Interviewer: The target is a Nocardioides protein of the 4'-phosphopantetheinyl transferase superfamily: MDAVEVVWARTDDRGAADHLLRTLAERHGEVVTVGRVCPGCASPDHGRPYLRGWRGARPPGVSLSRTPGTTVVALWPDGQVGVDVERVDRFADPGLAEVLLHPGERADPVAGPAATWVRKEALLKASGTGLAVDPRAVRLDVVDGTPCVAAWPAGVPQPGWVVDLELADGLVAALAGQGTAPPDVSVRRAGPGAPRGGATRPAGR

The starting nanobody, numbered sequentially along its chain, is: QVQLVESGGGLVQAGGSLRLSCAASGSSFDPILMGWYRQAPGKQRELVAAIWGSGSIRYADSVKGRFTLSRDNAKNTVYLQMNSLKPEDTAVYYCNVYADSFYWGQGTQVTVSS

Computed backbone of the complex, before any changes:
């Protein structure tokens, strides 16, 4: 079972996600471009990223997420993957619970509502739907610090695992994927020299 | 940066109608979730209505059947049609969107007189 490769950068450059994904593909000997497809409308201008030009039998699963000041990408050879990152300070208003939480669910008492959001977002991205599904249809529990799915919407493929990622103070992030158990996860921060223009616009918004 | 411009608030008699609008501007982004919250004096801000990019909509129980939420994705604008207004609907109404984060508008006052 191949590891999920996660790379993140402190940048608002809109081309950063595509550059990071192309760089990950180059580490596998592949020269690719990054496409988008919206799961709801099939538009090529936004939505879930995918790799074009991969020569192997199956291109890897990829995902990306942006929040102000941060971009994260994930690549997984073994299947569909979802990643999400958020700033904790953007989730402070208690009224947001009405759009985040399942009726029987409470926010993670340690990590707060932003953690609940990124776990659900990662799971929904890994299922291929993203926020086309209302995240309140997902219920999560945390058992001994480990998130798990307690309820999942009917008719949506359920990913098999979700894990938290540790990036930096003031950020929460999560990774989810298909399969029966989480693989190893490699997390790296990209160095200076964030990508400049010419990259496609990031998906995962 | 992202800016949210609310309009349509004001003073109206009970039983009347108002239409709020909120236009997102200042950057090229695709809001996934758009909606309205309200805050009466001394109370917490509460959800009024929210619409996902899928078209799925949630209304607060107190406004169901009276308020209608819609969005114009080409203009990144969300509308709240408020009918059969009651004095208890009096509040500051805030636009809220999620794209790469949550963003809030400055608020627009709605006052419903008896």
């Amino acid at each position: 079972m191949d590891a999920v490769e996660v790379v993140w950068a402190r940048t608002d450059d809109r081309g950063a996600a595509d550059h990071l994904l192309r760089t990950l593909a180059e580490r596998h000997g592949e020269v690719v471009t990054v496409g988008r497809v919206c799961p709801g409308c099939a538009s090529p201008d936004h939505g879930r990223p995918y790799l074009r030009g991969w020569r192997g039998a199956r291109p890897p699963g990829v995902s990306l997420s942006r929040t102000p000041g941060t971009t994260v990408v994930a690549l997984w050879p073994d299947g569909q993957v979802g990643v999400d990152v958020e700033r904790v300070d953007r989730f402070a208003d208690p009224g947001l619970a009405e759009v985040l939480l399942h009726p029987g669910e409470r926010a993670d008492p340690v990590a707060g509502p932003a953690a609940t959001w990124v776990r659900k977002e990662a799971l929904l991205k890994a299922s291929g739907t993203g926020l086309a599904v209302d995240p309140r249809a997902v219920r999560l529990d945390v058992v001994d610090g480990t998130p798990c799915v307690a309820a999942w919407p009917a008719g949506v493929p359920q990913p098999g695992w979700v894990v938290d990622l540790e990036l930096a103070d003031g950020l929460v992030a999560a990774l989810a994927g298909q399969g029966t158990a989480p693989p190893d996860v490699s997390v790296r921060r990209a160095g200076p020299g964030a990508p400049r223009g010419g990259a496609t616009r990031p998906a995962g918004r | 940066q992202v800016q949210l411009v609310e309009s349509g608030g004001g003073l109206v008699q009970a039983g009347g109608s108002l239409r709020l609008s909120c236009a997102a501007s200042g950057s090229s982004f695709d809001p996934i979730l758009m909606g309205w919250y309200r805050q009466a004096p001394g109370k917490q801000r509460e959800l009024v209505a929210a619409i996902w990019g899928s078209g799925s909509i949630r209304y607060a129980d107190s406004v169901k059947g009276r308020f209608t939420l819609s969005r114009d994705n080409a203009k990144n604008t969300v509308y709240l049609q408020m009918n059969s207004l009651k004095p208890e609907d009096t509040a500051v109404y805030y636009c809220n969107v999620y794209a790469d984060s949550f963003y809030w508008g400055q608020g627009t006052q709605v006052t419903v007189s008896s």

Where does it sit?

Designer: Against a hydrophobic, helical patch of the target that includes Phe91, Leu96, Val99, Leu100 and Trp117, with charged residues such as Glu86, Asp93, Glu98 and Arg136 nearby. Every structure and binding effect here is computed, not measured.

Interviewer: Should the nanobody replacements Asp30→Leu/Ser54→Thr go into affinity maturation?

Designer: They're optional; predicted binding seems unaffected. In CDR1, leucine loses Asp30's faint contact with target His46. In CDR2, Thr54 rests more fully against target Ala132, without evident benefit. The starting sequence remains the working design.

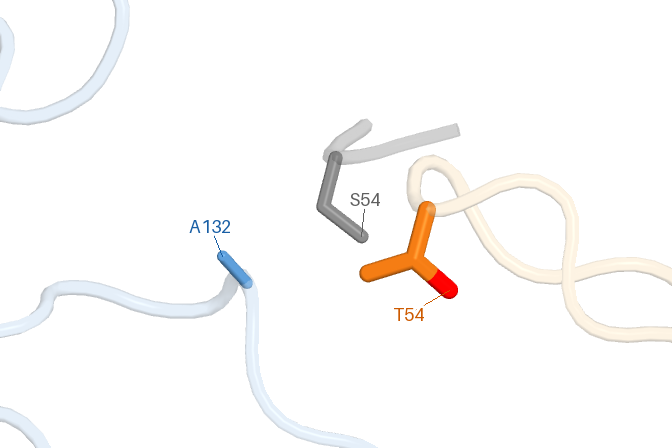
Ser54→Thr beside target Ala132, with the old side chain gray, the new one orange and target residues blue. Dashes in these pictures mark polar contacts in a single prediction; some don't hold up in repeat predictions, and the text doesn't count them.

Interviewer: Would you keep or drop Ala50→Gly/Ser101→Thr?

Designer: Either way; modelled binding doesn't shift, so the working design stands. Gly50 gives up a marginal contact with target Val99. In CDR3, Thr101 still meets target Pro68 and Arg90, but its hydrogen bond moves from Arg90 to Glu86, plausibly an even trade.

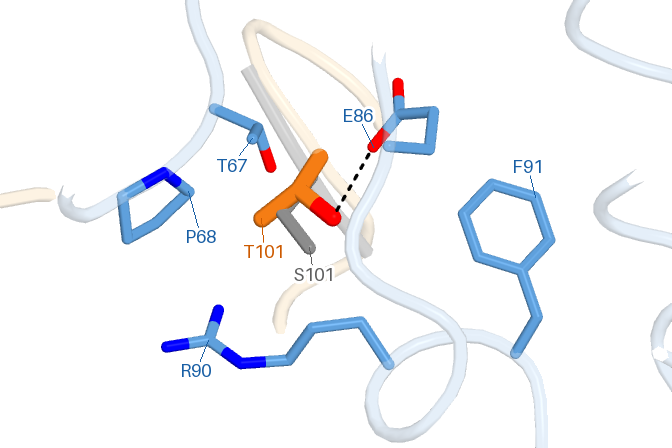
Ser101→Thr with target Pro68, Glu86 and Arg90.

Interviewer: Does Trp52→Leu/Arg58→Asp hurt binding?

Designer: Yes, badly, in the prediction, and no reliable pose emerges. In CDR2, Trp52 covers target Val99, Asp134 and Pro135, while Arg58 forms a salt bridge with target Glu98. Leucine offers less surface and aspartate could repel Glu98; either might be responsible.

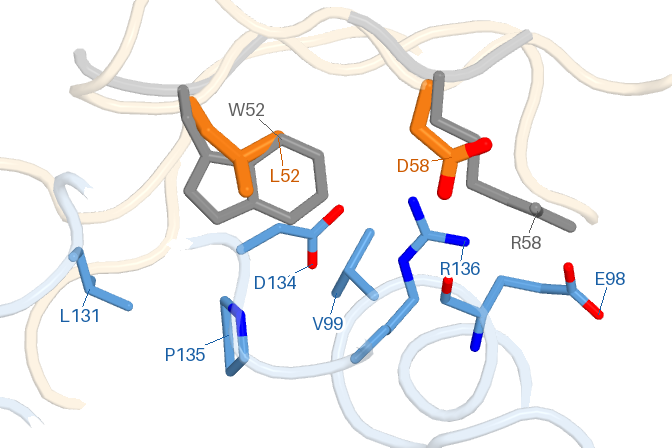
Trp52→Leu/Arg58→Asp laid onto the earlier pose, near target Glu98, Val99, Pro135 and Arg136.

Interviewer: Does Ser28→Asn/Phe102→Arg favour or disfavour binding?

Designer: It strongly disfavours predicted binding, leaving the pose uncertain. Ser28 in CDR1 has no lasting contact, whereas Phe102 in CDR3 nestles among target Phe91, Leu96, Leu100 and Trp117. Putting a charge in that oily pocket is the likelier cause.

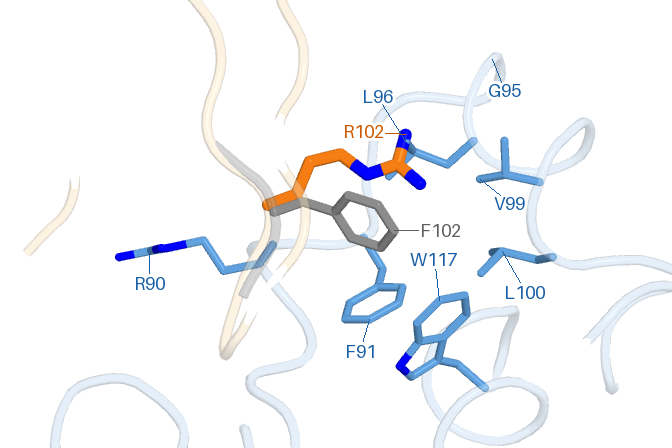
Phe102→Arg laid onto the earlier pose, among target Phe91, Leu96, Leu100 and Trp117.

Interviewer: What is the impact of Ile32→Leu/Asp100→Glu on binding strength?

Designer: Computed strength is unaffected, so neither is adopted. Leu32 in CDR1 touches target Leu131 as isoleucine does. In CDR3, the longer Glu100 forms salt bridges with target Arg14 and Arg66, where aspartate only skims the surface. The contacts don't explain why that earns nothing.

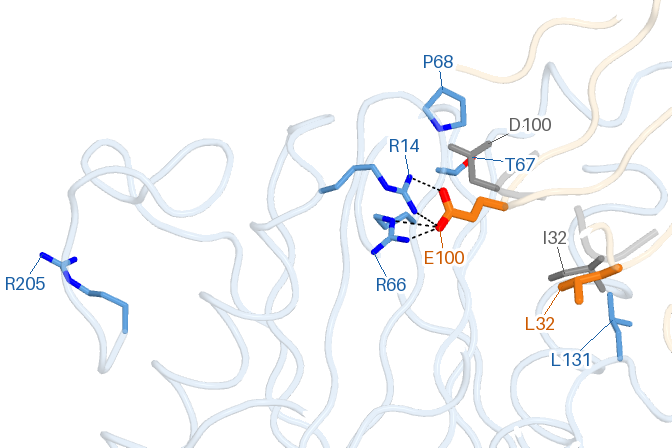
Ile32→Leu/Asp100→Glu with target Arg14, Arg66 and Leu131.

Interviewer: Is binding gained or reduced with Ser28→Asp/Ile32→Lys?

Designer: Gained, by prediction, and both enter the working design. Asp28 comes just within reach of target Arg14 and Arg66, while Lys32 keeps the contact with target Leu131. Charge complementarity may help, but the contacts change little and neither replacement can claim the credit.

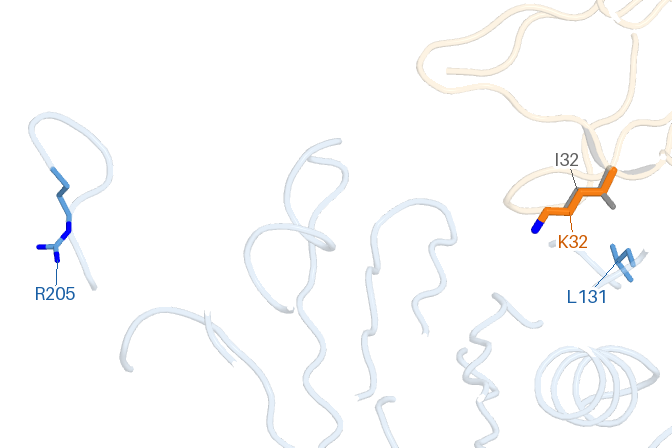
Ile32→Lys with target Leu131 and Arg205.

Interviewer: Should Lys32→Arg/Asp100→Gly go into affinity maturation?

Designer: No; it seems to undermine modelled binding. Arg32 keeps target Leu131 and adds a salt bridge to Glu121. But Gly100 loses aspartate's packing against target Arg66 and its backbone hydrogen bond to Thr67. A looser CDR3 may outweigh the new bridge.

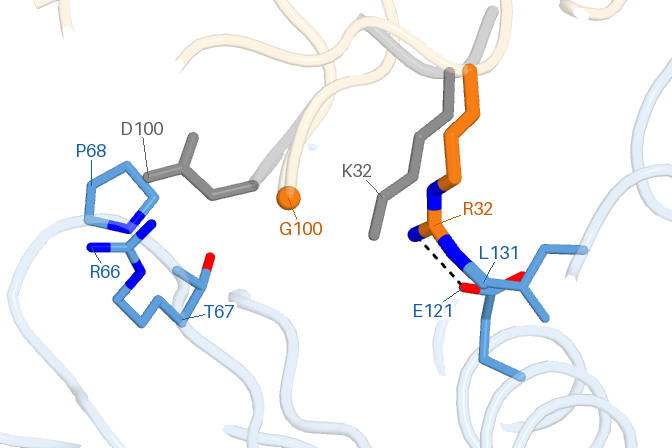
Lys32→Arg/Asp100→Gly with target Arg66, Thr67, Glu121 and Leu131.

Interviewer: Keep or drop Arg58→Tyr/Asp100→Asn?

Designer: Either way; predicted binding holds level, and the working design stays. Tyr58 lies against target Arg136, removing a close pairing of positive charges. Asn100 loses target Arg66 but retains the backbone bond to Thr67, suggesting this position can do without its charge.

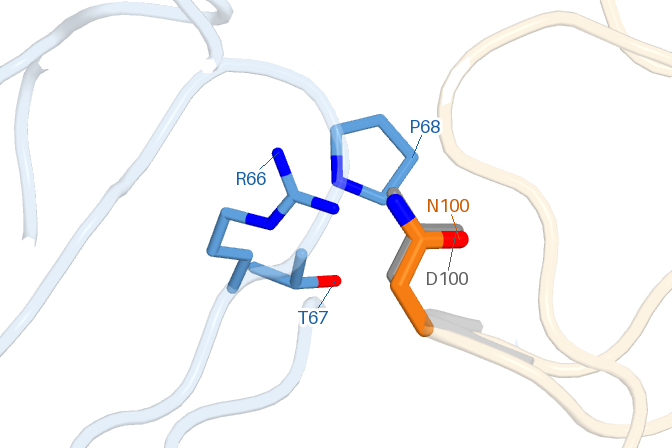
Asp100→Asn with target Arg66, Thr67 and Pro68.

Interviewer: Does Tyr98→Ile/Phe102→Tyr hurt binding?

Designer: Yes, computed binding falls steeply, with no dependable pose. Tyr98 in CDR3 packs against target Glu86 and Trp117 and hydrogen-bonds to both. Isoleucine lacks its ring and hydroxyl, while Tyr102 would bring a polar group into the hydrophobic pocket. Either could do the damage.

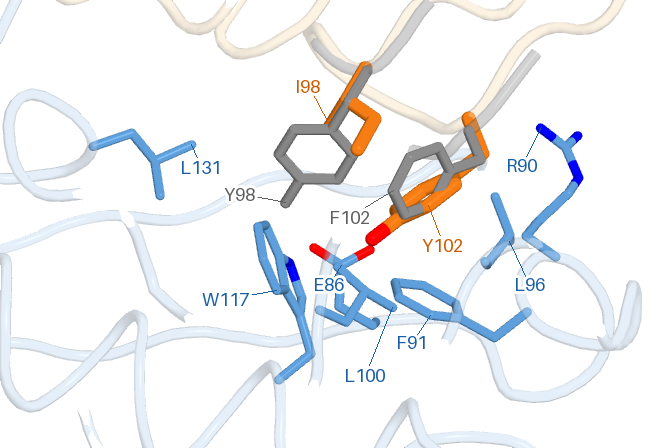
Tyr98→Ile/Phe102→Tyr laid onto the earlier pose, near target Glu86, Phe91, Leu100 and Trp117.

Interviewer: Does Asp30→Tyr/Tyr98→Phe favour or disfavour binding?

Designer: Neither, according to the prediction, so it isn't carried forward. Tyr30 meets target His46 as aspartate does. Phe98 loses both hydrogen bonds yet still lies against target Glu86 and Trp117, which suggests the ring matters more than the hydroxyl.

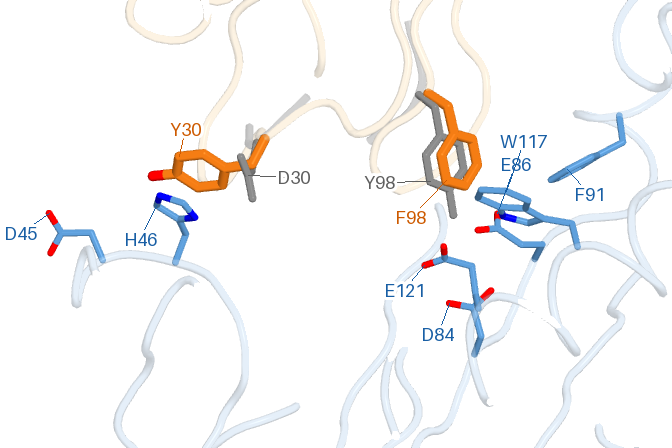
Asp30→Tyr/Tyr98→Phe with target His46, Glu86 and Trp117.

Interviewer: How does Asp28→Ser/Tyr98→Ser affect binding strength?

Designer: Predicted strength decreases sharply. Ser28 loses the faint reach to the target's arginines, and Ser98 only grazes target Trp117. The nanobody's Lys32 also leaves target Leu131, and Asp100 loses its bond to target Thr67. The missing ring probably matters most, though the reversion may contribute.

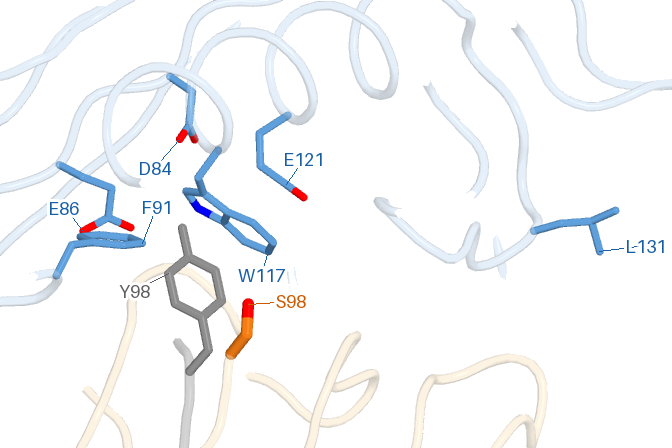
Tyr98→Ser with target Glu86, Trp117 and Leu131.

Interviewer: Is binding gained or reduced with Trp52→Phe/Ser101→His?

Designer: Greatly reduced, in the model. Phe52 keeps target Pro135 and trades Trp117 for Asp134. His101 still touches target Pro68, but neighbouring CDR3 residues lose contact with target Thr67, Glu86 and Leu100. Histidine's bulk may displace the loop, though Phe52 could share the blame.

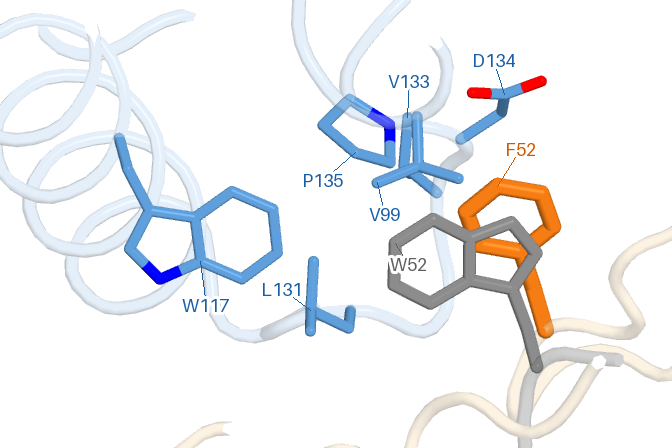
Trp52→Phe with target Trp117, Asp134 and Pro135.

Interviewer: Should Asp30→Leu/Ser101→Gly go into affinity maturation?

Designer: No; it seems to undermine predicted binding severely. Leu30 keeps target His46 and appeared harmless earlier, so suspicion falls on Gly101. It loses target Pro68, and Asp100 beside it loses the bond to target Thr67. A small side chain may be needed to steady the loop.

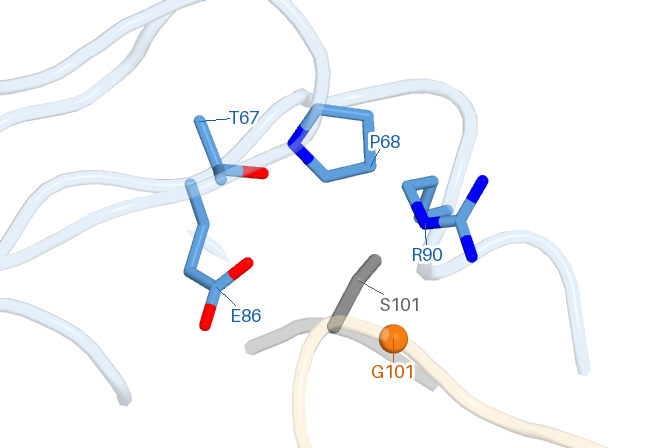
Ser101→Gly with target Thr67, Pro68 and Arg90.

Interviewer: Keep or drop Leu33→Asn/Phe102→Met?

Designer: Drop it; computed binding suffers heavily, and the pose becomes unreliable. Leu33 in CDR1 covers target Val99, a poor partner for polar asparagine. Methionine is hydrophobic, but may not fill the space among target Phe91, Leu96 and Leu100 as a flat ring does. The two effects can't be separated.

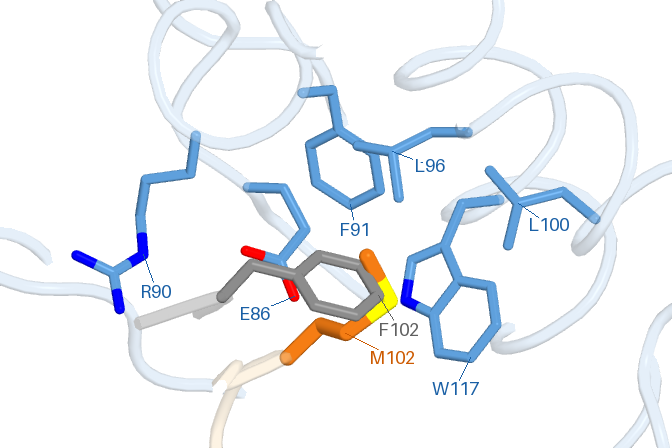
Phe102→Met among target Phe91, Leu96, Leu100 and Trp117.

Interviewer: Does Trp52→Tyr/Arg58→Leu hurt binding?

Designer: No, it's predicted to help, and both join the working design. Tyr52 gives up target Trp117 but covers Val99, Asp134 and Pro135, and hydrogen-bonds to the Val99 backbone. Leu58 removes the like-charge pairing with target Arg136 and packs against it and Val99. Tyr58 also removed that pairing without a gain, so the new bond and packing are likelier explanations.

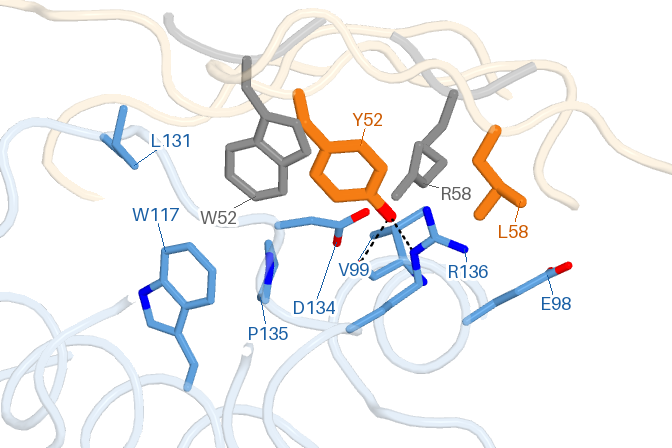
Trp52→Tyr/Arg58→Leu with target Val99, Asp134, Pro135 and Arg136.

Interviewer: Does Ser56→Lys/Tyr98→Glu favour or disfavour binding?

Designer: It strongly disfavours modelled binding, and no trustworthy pose remains. Ser56 in CDR2 merely brushes target Asp134. Glu98 on the nanobody would remove the ring and put a negative charge beside target Glu86, the more probable cause.

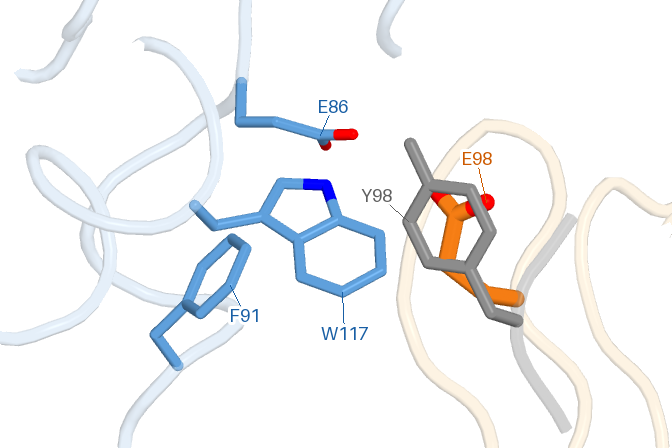
Tyr98→Glu with target Glu86, Phe91 and Trp117.

Interviewer: Which design comes out best overall?

Designer: The one carrying Ser28→Asp/Ile32→Lys/Trp52→Tyr/Arg58→Leu, predicted to bind far better than the start, with a confident interface. In this model, Asp28 forms a salt bridge with target Arg14, and Lys32 with target Glu121. Its sequence is: QVQLVESGGGLVQAGGSLRLSCAASGSDFDPKLMGWYRQAPGKQRELVAAIYGSGSILYADSVKGRFTLSRDNAKNTVYLQMNSLKPEDTAVYYCNVYADSFYWGQGTQVTVSS

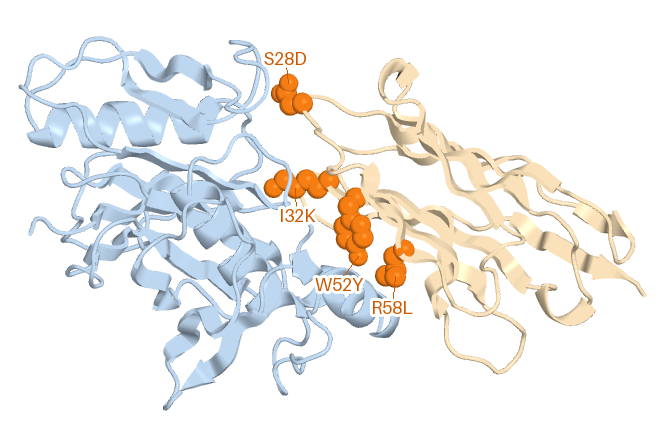
The final complex, with the target pale blue, the nanobody pale orange and side chains that differ from the start as orange spheres.

Interviewer: What does this target want from a binder?

Designer: The predictions favour a CDR3 with an aromatic ring at 98 against target Glu86 and Trp117, and phenylalanine at 102 in the hydrophobic pocket. Between them, 100 accepts aspartate, glutamate or asparagine, and 101 serine or threonine.

Around target Val99, they favour Leu33, Tyr52 and Leu58 on the nanobody, and at the edge, Asp28 and Lys32 facing opposite charges. The unchanged framework adds Tyr37, Leu47 and Trp104 along the target's helix, with Arg45 pairing with target Asp93. Positions 30 and 54 look tolerant.

Since every step changes two residues, the cautions are inferences: avoid losing the ring at 98, replacing Phe102, glycine at 100 or 101, bulk at 101, and an acid at 58 near target Glu98. An extra salt bridge is no guarantee of better predicted binding.